Q: The target is a putative quinol monooxygenase from Plasticicumulans sp.: MLTVIARIEARPEFAACLKQAMLALLAPTRAEPGCLAYELLESSDDPALIFFHERWADRDALEAHWQSAHLLAYRDATKGWIDRRELTVLRPVEP

The starting nanobody, numbered sequentially along its chain, is: QVQLQESGGGLVQAGGSLRLSCAASEHSDSIITTGWFRQAPGKEREFVAAIEVFGGDTYYADSVKGRFTISRDNAKRTQYLQMSSLKPEDTAVYYCAAGEHLSTRPTPEQYAYWGQGTQVTVSS

Here is the predicted structure of the unmutated complex.
Amino acid sequence: MLTVIARIEARPEFAACLKQAMLALLAPTRAEPGCLAYELLESSDDPALIFFHERWADRDALEAHWQSAHLLAYRDATKGWIDRRELTVLRPVEP
Amino acid sequence: QVQLQESGGGLVQAGGSLRLSCAASEHSDSIITTGWFRQAPGKEREFVAAIEVFGGDTYYADSVKGRFTISRDNAKRTQYLQMSSLKPEDTAVYYCAAGEHLSTRPTPEQYAYWGQGTQVTVSS
Repeated sequence: MLTVIARIEARPEFAACLKQAMLALLAPTRAEPGCLAYELLESSDDPALIFFHERWADRDALEAHWQSAHLLAYRDATKGWIDRRELTVLRPVEP
Repeated sequence: QVQLQESGGGLVQAGGSLRLSCAASEHSDSIITTGWFRQAPGKEREFVAAIEVFGGDTYYADSVKGRFTISRDNAKRTQYLQMSSLKPEDTAVYYCAAGEHLSTRPTPEQYAYWGQGTQVTVSS
């Protein structure tokens, strides 16, 4: 099981339209095999600071997501609206 | 354990080209980005180029844009740095890196796996 945290800093003038494009990802992503959770979150103070919090069954599911048509189309449409994107793949700490 | 091995460094005249390679010893589920950093004597290690393991998006330091190209062969777990129009300022030890933290503005602290480095020397 893998957790993904993505932190996206939008160009402020595009924050609203970026969030609309991000909302459109939710349903098709949640329908993907191996998607266990897919949440869109925003900073309580900065409307241009947006997060995805994701859980995936395994690496194969996550790789299929990264190659999916809906994600690739989203990234292509929105890359000019983003100042900075950070993404980290995580797993539970084991005893 | 993932180990990274660079090759392809050497001495080249200004205006010349080199191609660096870096192979990973094994697959790791945590590797989502790979890249190249360099360190000149007396300076901090600096970002050169990075590539997303899947999707293939690339990122470059401003100092190398248009001259360097990063690529990756996922089947071989190998990344390449094609360096063209080399300048004396490009002289450095070049390190390949891999990690679980993808950034559009990579820093060395974000990478968990590092090669031993390969020397690139560009003569005037």

Where do they meet?

A: The nanobody's CDR3 runs along a target strand, making backbone hydrogen bonds to Arg85, Leu87 and Val89. CDR1 and CDR2 reach a helical face bearing the target's Arg59, Trp66 and Arg75. All structures here are predicted, and every verdict on binding is computed from them, not measured.

Q: What does S30V do in CDR1?

A: It is predicted to stabilize the complex. The binder's Ser30 only grazes the target's Arg59, whereas valine rests against Val89 and Arg91, which may explain the gain. This mutant becomes the template.

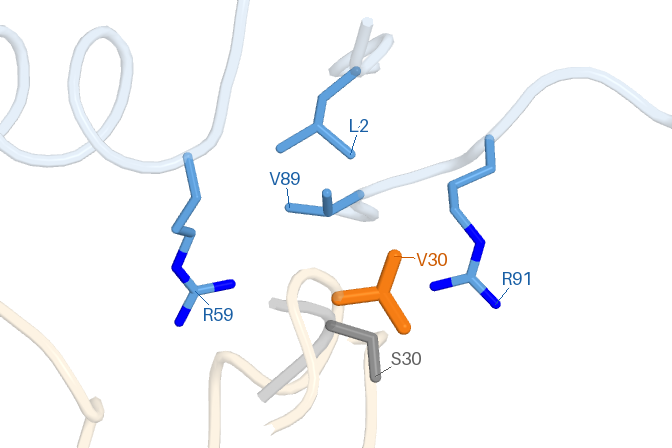
S30V (old side chain gray, new orange) with the target's Arg59, Val89 and Arg91 (blue). Here and below, any dashes link polar atoms that lie close in one sampled model; the text goes by what most predictions agree on, which may be fewer bonds.

Q: And H101Y, in CDR3?

A: It is predicted to be tolerated, with no gain, so the template stands. Histidine hydrogen-bonds to the target's Glu86 and Thr88. Tyrosine gives up Thr88 but still bonds to and lies against Glu86, which apparently suffices.

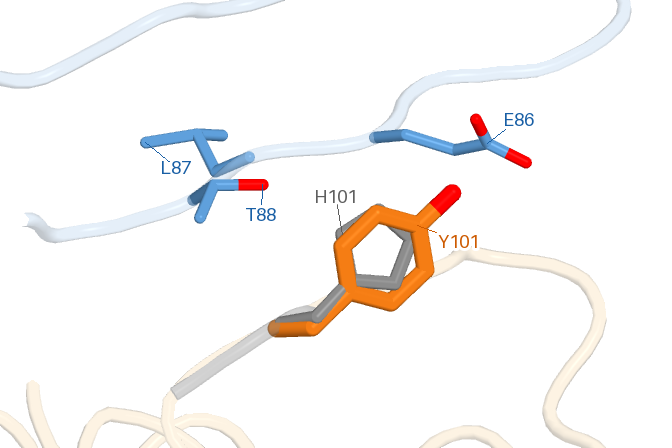
H101Y with the target's Glu86 and Thr88.

Q: What about Q110E, later in that loop?

A: This change is expected to hurt. Glutamine hardly reaches the target. Glutamate forms a salt bridge with the target's Arg84 but sits near the negative Glu86, which loses its hydrogen bond to the binder's His101. Those costs probably outweigh the bridge.

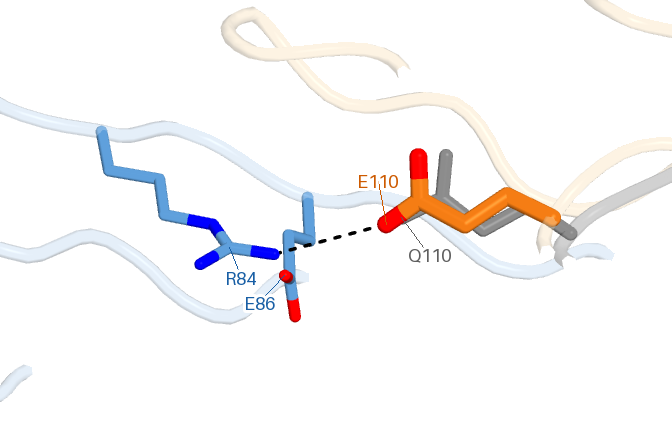
Q110E with the target's Arg84 and Glu86.

Q: How does L102Y fare in CDR3?

A: The mutant is expected to be a weaker binder. Tyrosine keeps leucine's backbone bond to the target's Leu87 and adds contact with Arg85, but the binder's His101 loses its bond to Glu86. The bulky ring may disturb its neighbor.

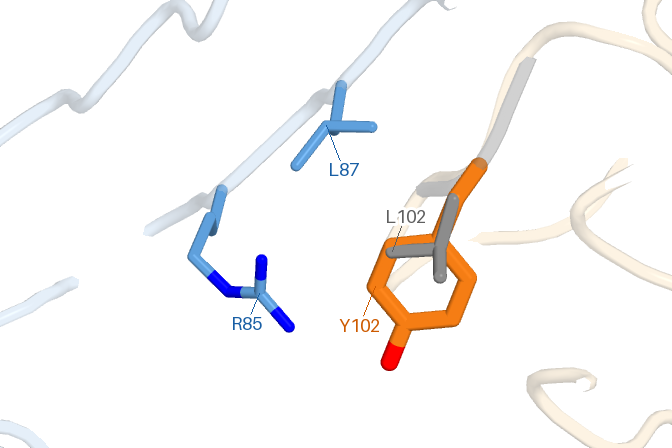
L102Y with the target's Arg85 and Leu87.

Q: And L102M?

A: Predicted binding is about the same, so leucine stays. Methionine also keeps the backbone bond and touches the target's Arg85, but His101 is undisturbed, perhaps because a flexible chain fits more easily than a ring.

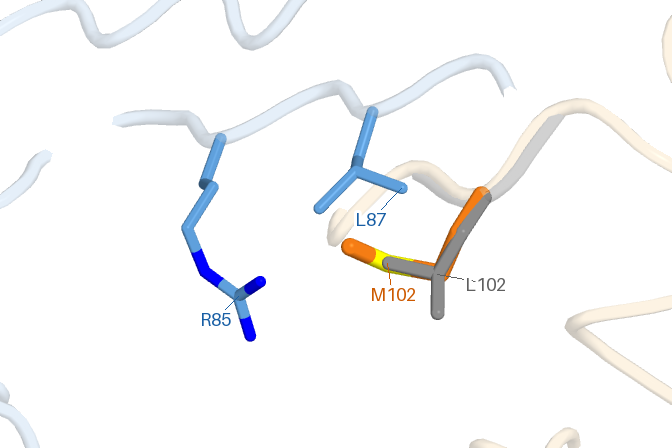
L102M with the target's Arg85 and Leu87.

Q: What comes of S28A in CDR1?

A: It is expected to make little difference and is not kept. Serine only brushes the target's Arg59, and alanine has no lasting contact. The binder's Val30 and Phe54 lose some packing, with no evident cost.

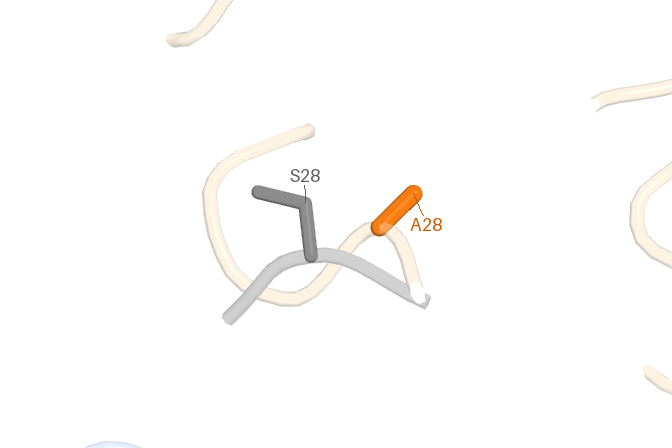
S28A, with the old binder laid onto the new pose and no target residue near enough to draw.

Q: What about D29E in CDR1 together with L102R?

A: The pair is predicted to destabilize the complex. Glu29 keeps the backbone bond to the target's Arg59 but loses aspartate's packing against Leu2 and Arg59. Arg102 gains contact with the target's Leu87 while bringing positive charge near Arg75. Either change could be responsible.

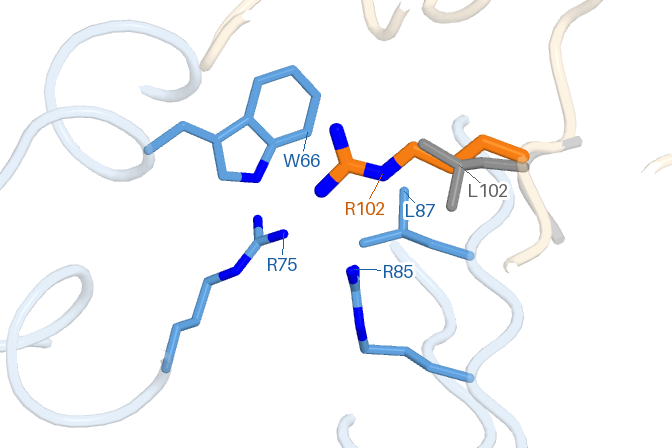
L102R with the target's Arg75, Arg85 and Leu87.

Q: And T104Y, in CDR3?

A: It is predicted to be damaging. Threonine holds the backbone of the target's Arg85 through both its own backbone and its hydroxyl. Tyrosine trades those bonds for packing against Arg84 and Glu86, and the binder's His101 and Arg105 lose hydrogen bonds too. A small hydroxyl side chain seems better suited to this strand edge.

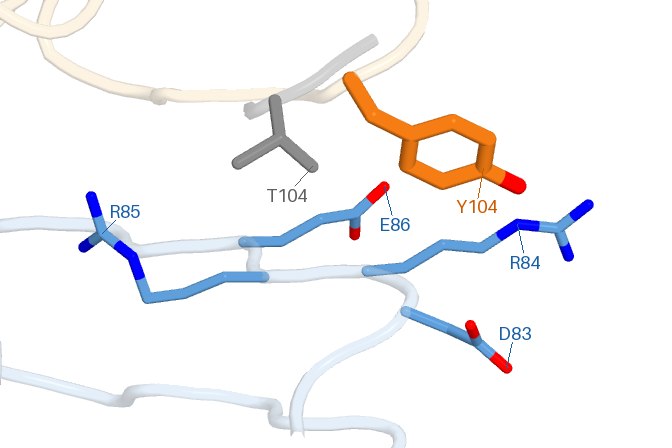
T104Y with the target's Arg84, Arg85 and Glu86.

Q: What does Y59E do in CDR2?

A: The change is predicted to be neutral and is left out. In the template, tyrosine scarcely touches the target's Arg85. Glutamate, despite its complementary charge, finds no steady partner.

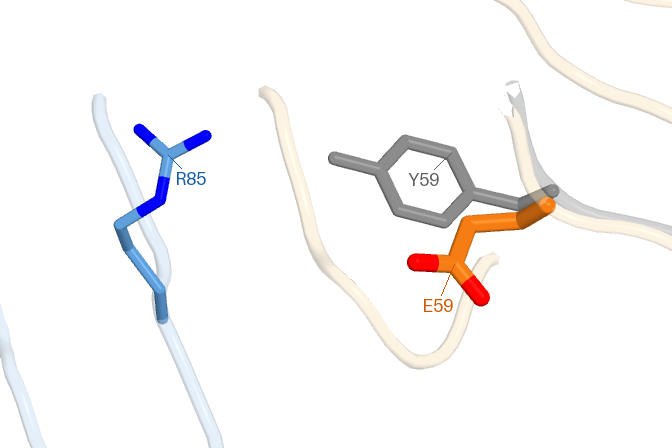
Y59E with the target's Arg85.

Q: What about L102I with R105H, both in CDR3?

A: Together they are expected to help, and both enter the template. Isoleucine keeps the backbone bond to the target's Leu87 and also packs against it. Histidine gives up arginine's bond to the Asp83 backbone but rests on the target's Arg84, where arginine put like charges together. Better packing and less repulsion are both plausible, and neither change can be credited alone.

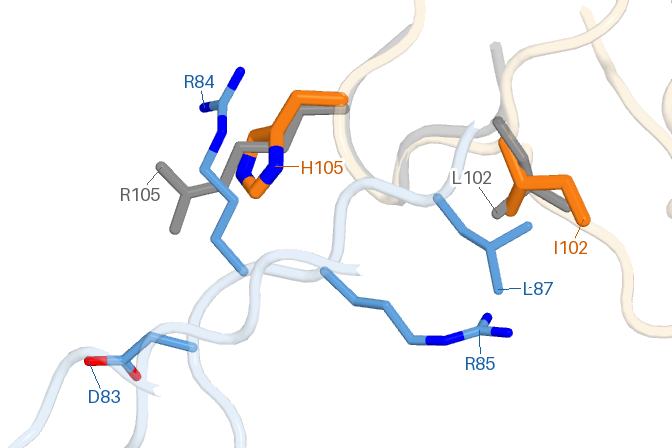
L102I and R105H with the target's Asp83, Arg84 and Leu87.

Q: How does H101K fare?

A: Weaker binding is expected. Lysine forms a salt bridge with the target's Glu86 but loses histidine's hydrogen bonds to Thr88 and the Leu87 backbone, and the binder's Ser103 lets go of Glu86. The bridge and a few gains elsewhere apparently cannot replace that network.

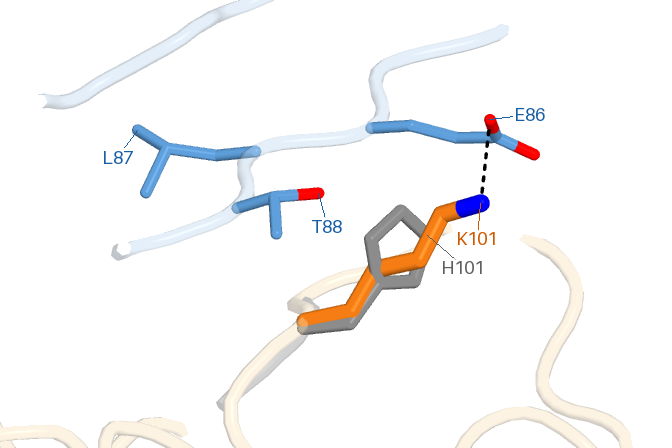
H101K with the target's Glu86, Leu87 and Thr88.

Q: And D57Y, in CDR2?

A: It is predicted to be advantageous and joins the template. Aspartate makes a salt bridge with the target's Arg75. Tyrosine instead lies against Leu72 and Arg75 and hydrogen-bonds to Asp76, while the binder's Phe54 gains contact with Gln67. Covering this helical surface seems worth more than the charge pair.

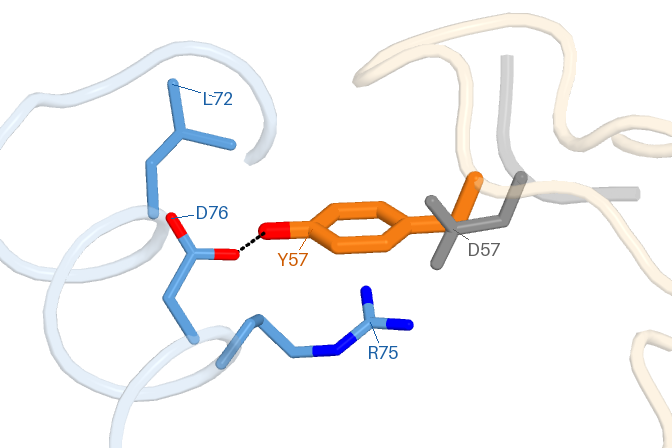
D57Y with the target's Leu72, Arg75 and Asp76.

Q: What about G55I, in the same loop?

A: This mutant is expected to bind more weakly. Isoleucine packs against the target's Trp66, Gln67 and Leu72, which glycine only skims. However, the binder's Phe54 loses Gln67, and Tyr57 loses Leu72 and Asp76. The added bulk probably displaces better contacts.

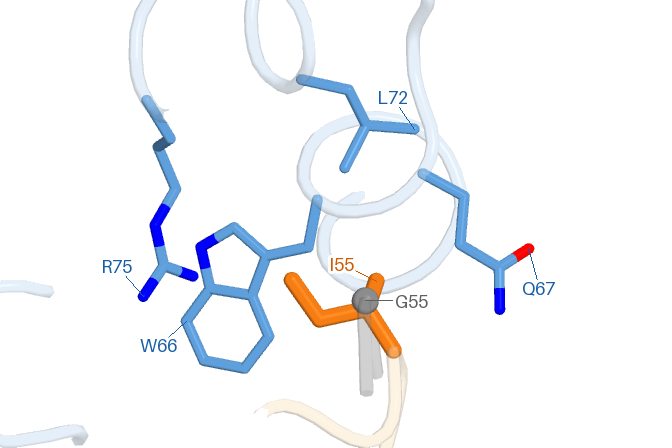
G55I with the target's Trp66, Gln67 and Leu72.

Q: What does H101K do on the current template?

A: Again it is predicted to destabilize the complex. Lysine bridges to the target's Glu86, while histidine's hydrogen bonds and the one from the binder's Ser103 disappear as before.

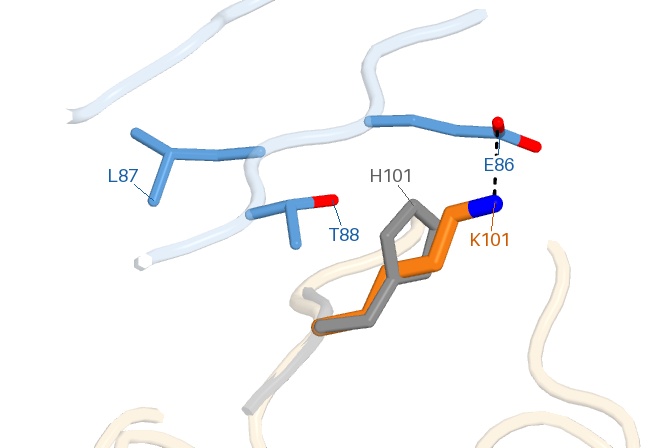
H101K with the target's Glu86, Leu87 and Thr88.

Q: And Y59K?

A: It is predicted to be tolerated, without benefit, so tyrosine stays. Tyrosine is at the fringe of the target's Arg75 and Arg85, and lysine makes no stable contact. With either charge accepted, this position seems peripheral.

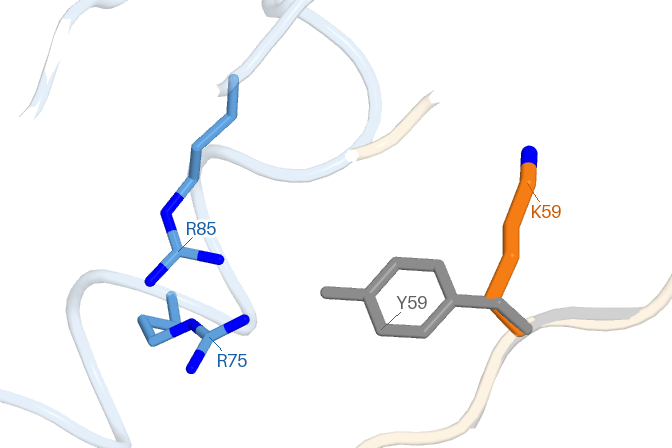
Y59K with the target's Arg75 and Arg85.

Q: What comes of E52S in CDR2?

A: It is expected to hurt badly. Glutamate bridges to both Arg75 and Arg85 of the target, and the short, neutral serine holds neither. The binder's Phe54 and Tyr57 lose contacts as well, suggesting that the two bridges anchor the whole loop.

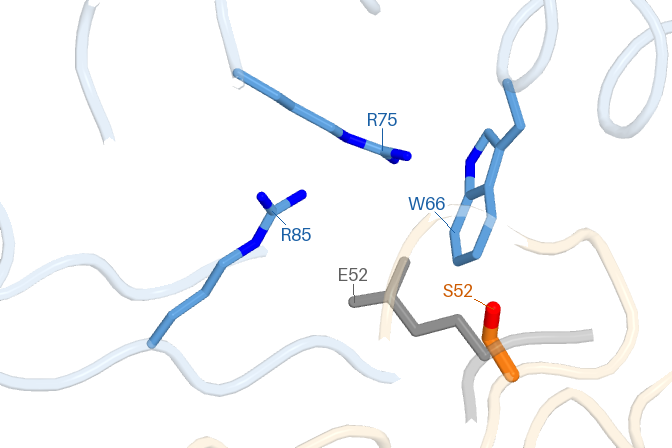
E52S with the target's Arg75 and Arg85.

Q: And V30S, restoring the original residue?

A: The mutant is expected to be a stronger binder and becomes the template. Valine by now packs only against the target's Arg91, and serine has no steady contact, but the binder's Glu100 gains a salt bridge with Arg59 and packing against Val89. Since the opposite change was favored earlier, the preference may depend on the rest of the interface. The contacts do not fully explain it.

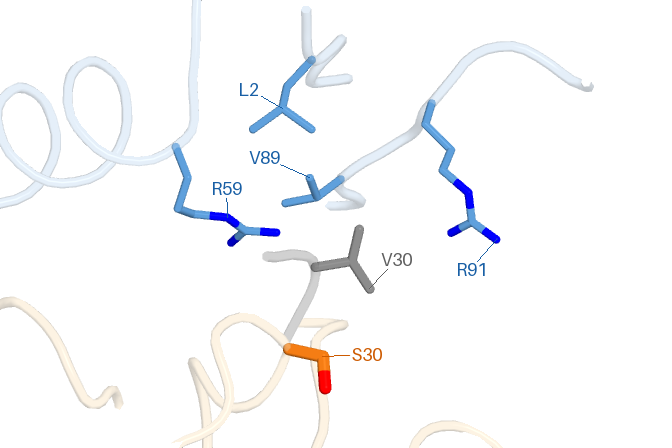
V30S with the target's Arg59, Val89 and Arg91.

Q: Which design is best overall?

A: That last template: QVQLQESGGGLVQAGGSLRLSCAASEHSDSIITTGWFRQAPGKEREFVAAIEVFGGYTYYADSVKGRFTISRDNAKRTQYLQMSSLKPEDTAVYYCAAGEHISTHPTPEQYAYWGQGTQVTVSS

It differs from the start by D57Y, L102I and R105H, and is expected to be a far stronger binder, with a confidently modelled interface.

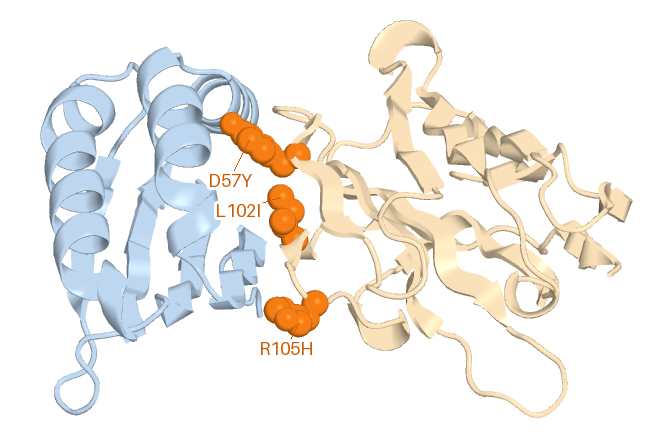
The final complex, with the target pale blue, the binder pale orange and the side chains that differ from the start as orange spheres.

Q: What does this target want from a binder?

A: On the helical side, the predictions favor an acidic residue at binder position 52, bridging the target's Arg75 and Arg85. They also favor tyrosine at 57, against Leu72, Arg75 and Asp76, with glycine at 55 leaving room for it and Phe54.

Along the strand, they favor CDR3 backbone pairing supported by hydrogen-bonding side chains: histidine or tyrosine at 101 and serine at 103 for the target's Glu86, and threonine at 104 for the Arg85 backbone. Moderately sized hydrophobic residues suit 102, and isoleucine there is favored in combination with histidine at 105. Binder positions 28 and 59 appear forgiving, while 30 depends on context.

The predictions disfavor removing the charge at 52, adding bulk at 55, and placing tyrosine at 102 or 104. Lysine at 101 and glutamate at 110 also fare poorly in the models, as each gains a salt bridge but breaks existing hydrogen bonds to the target's Glu86.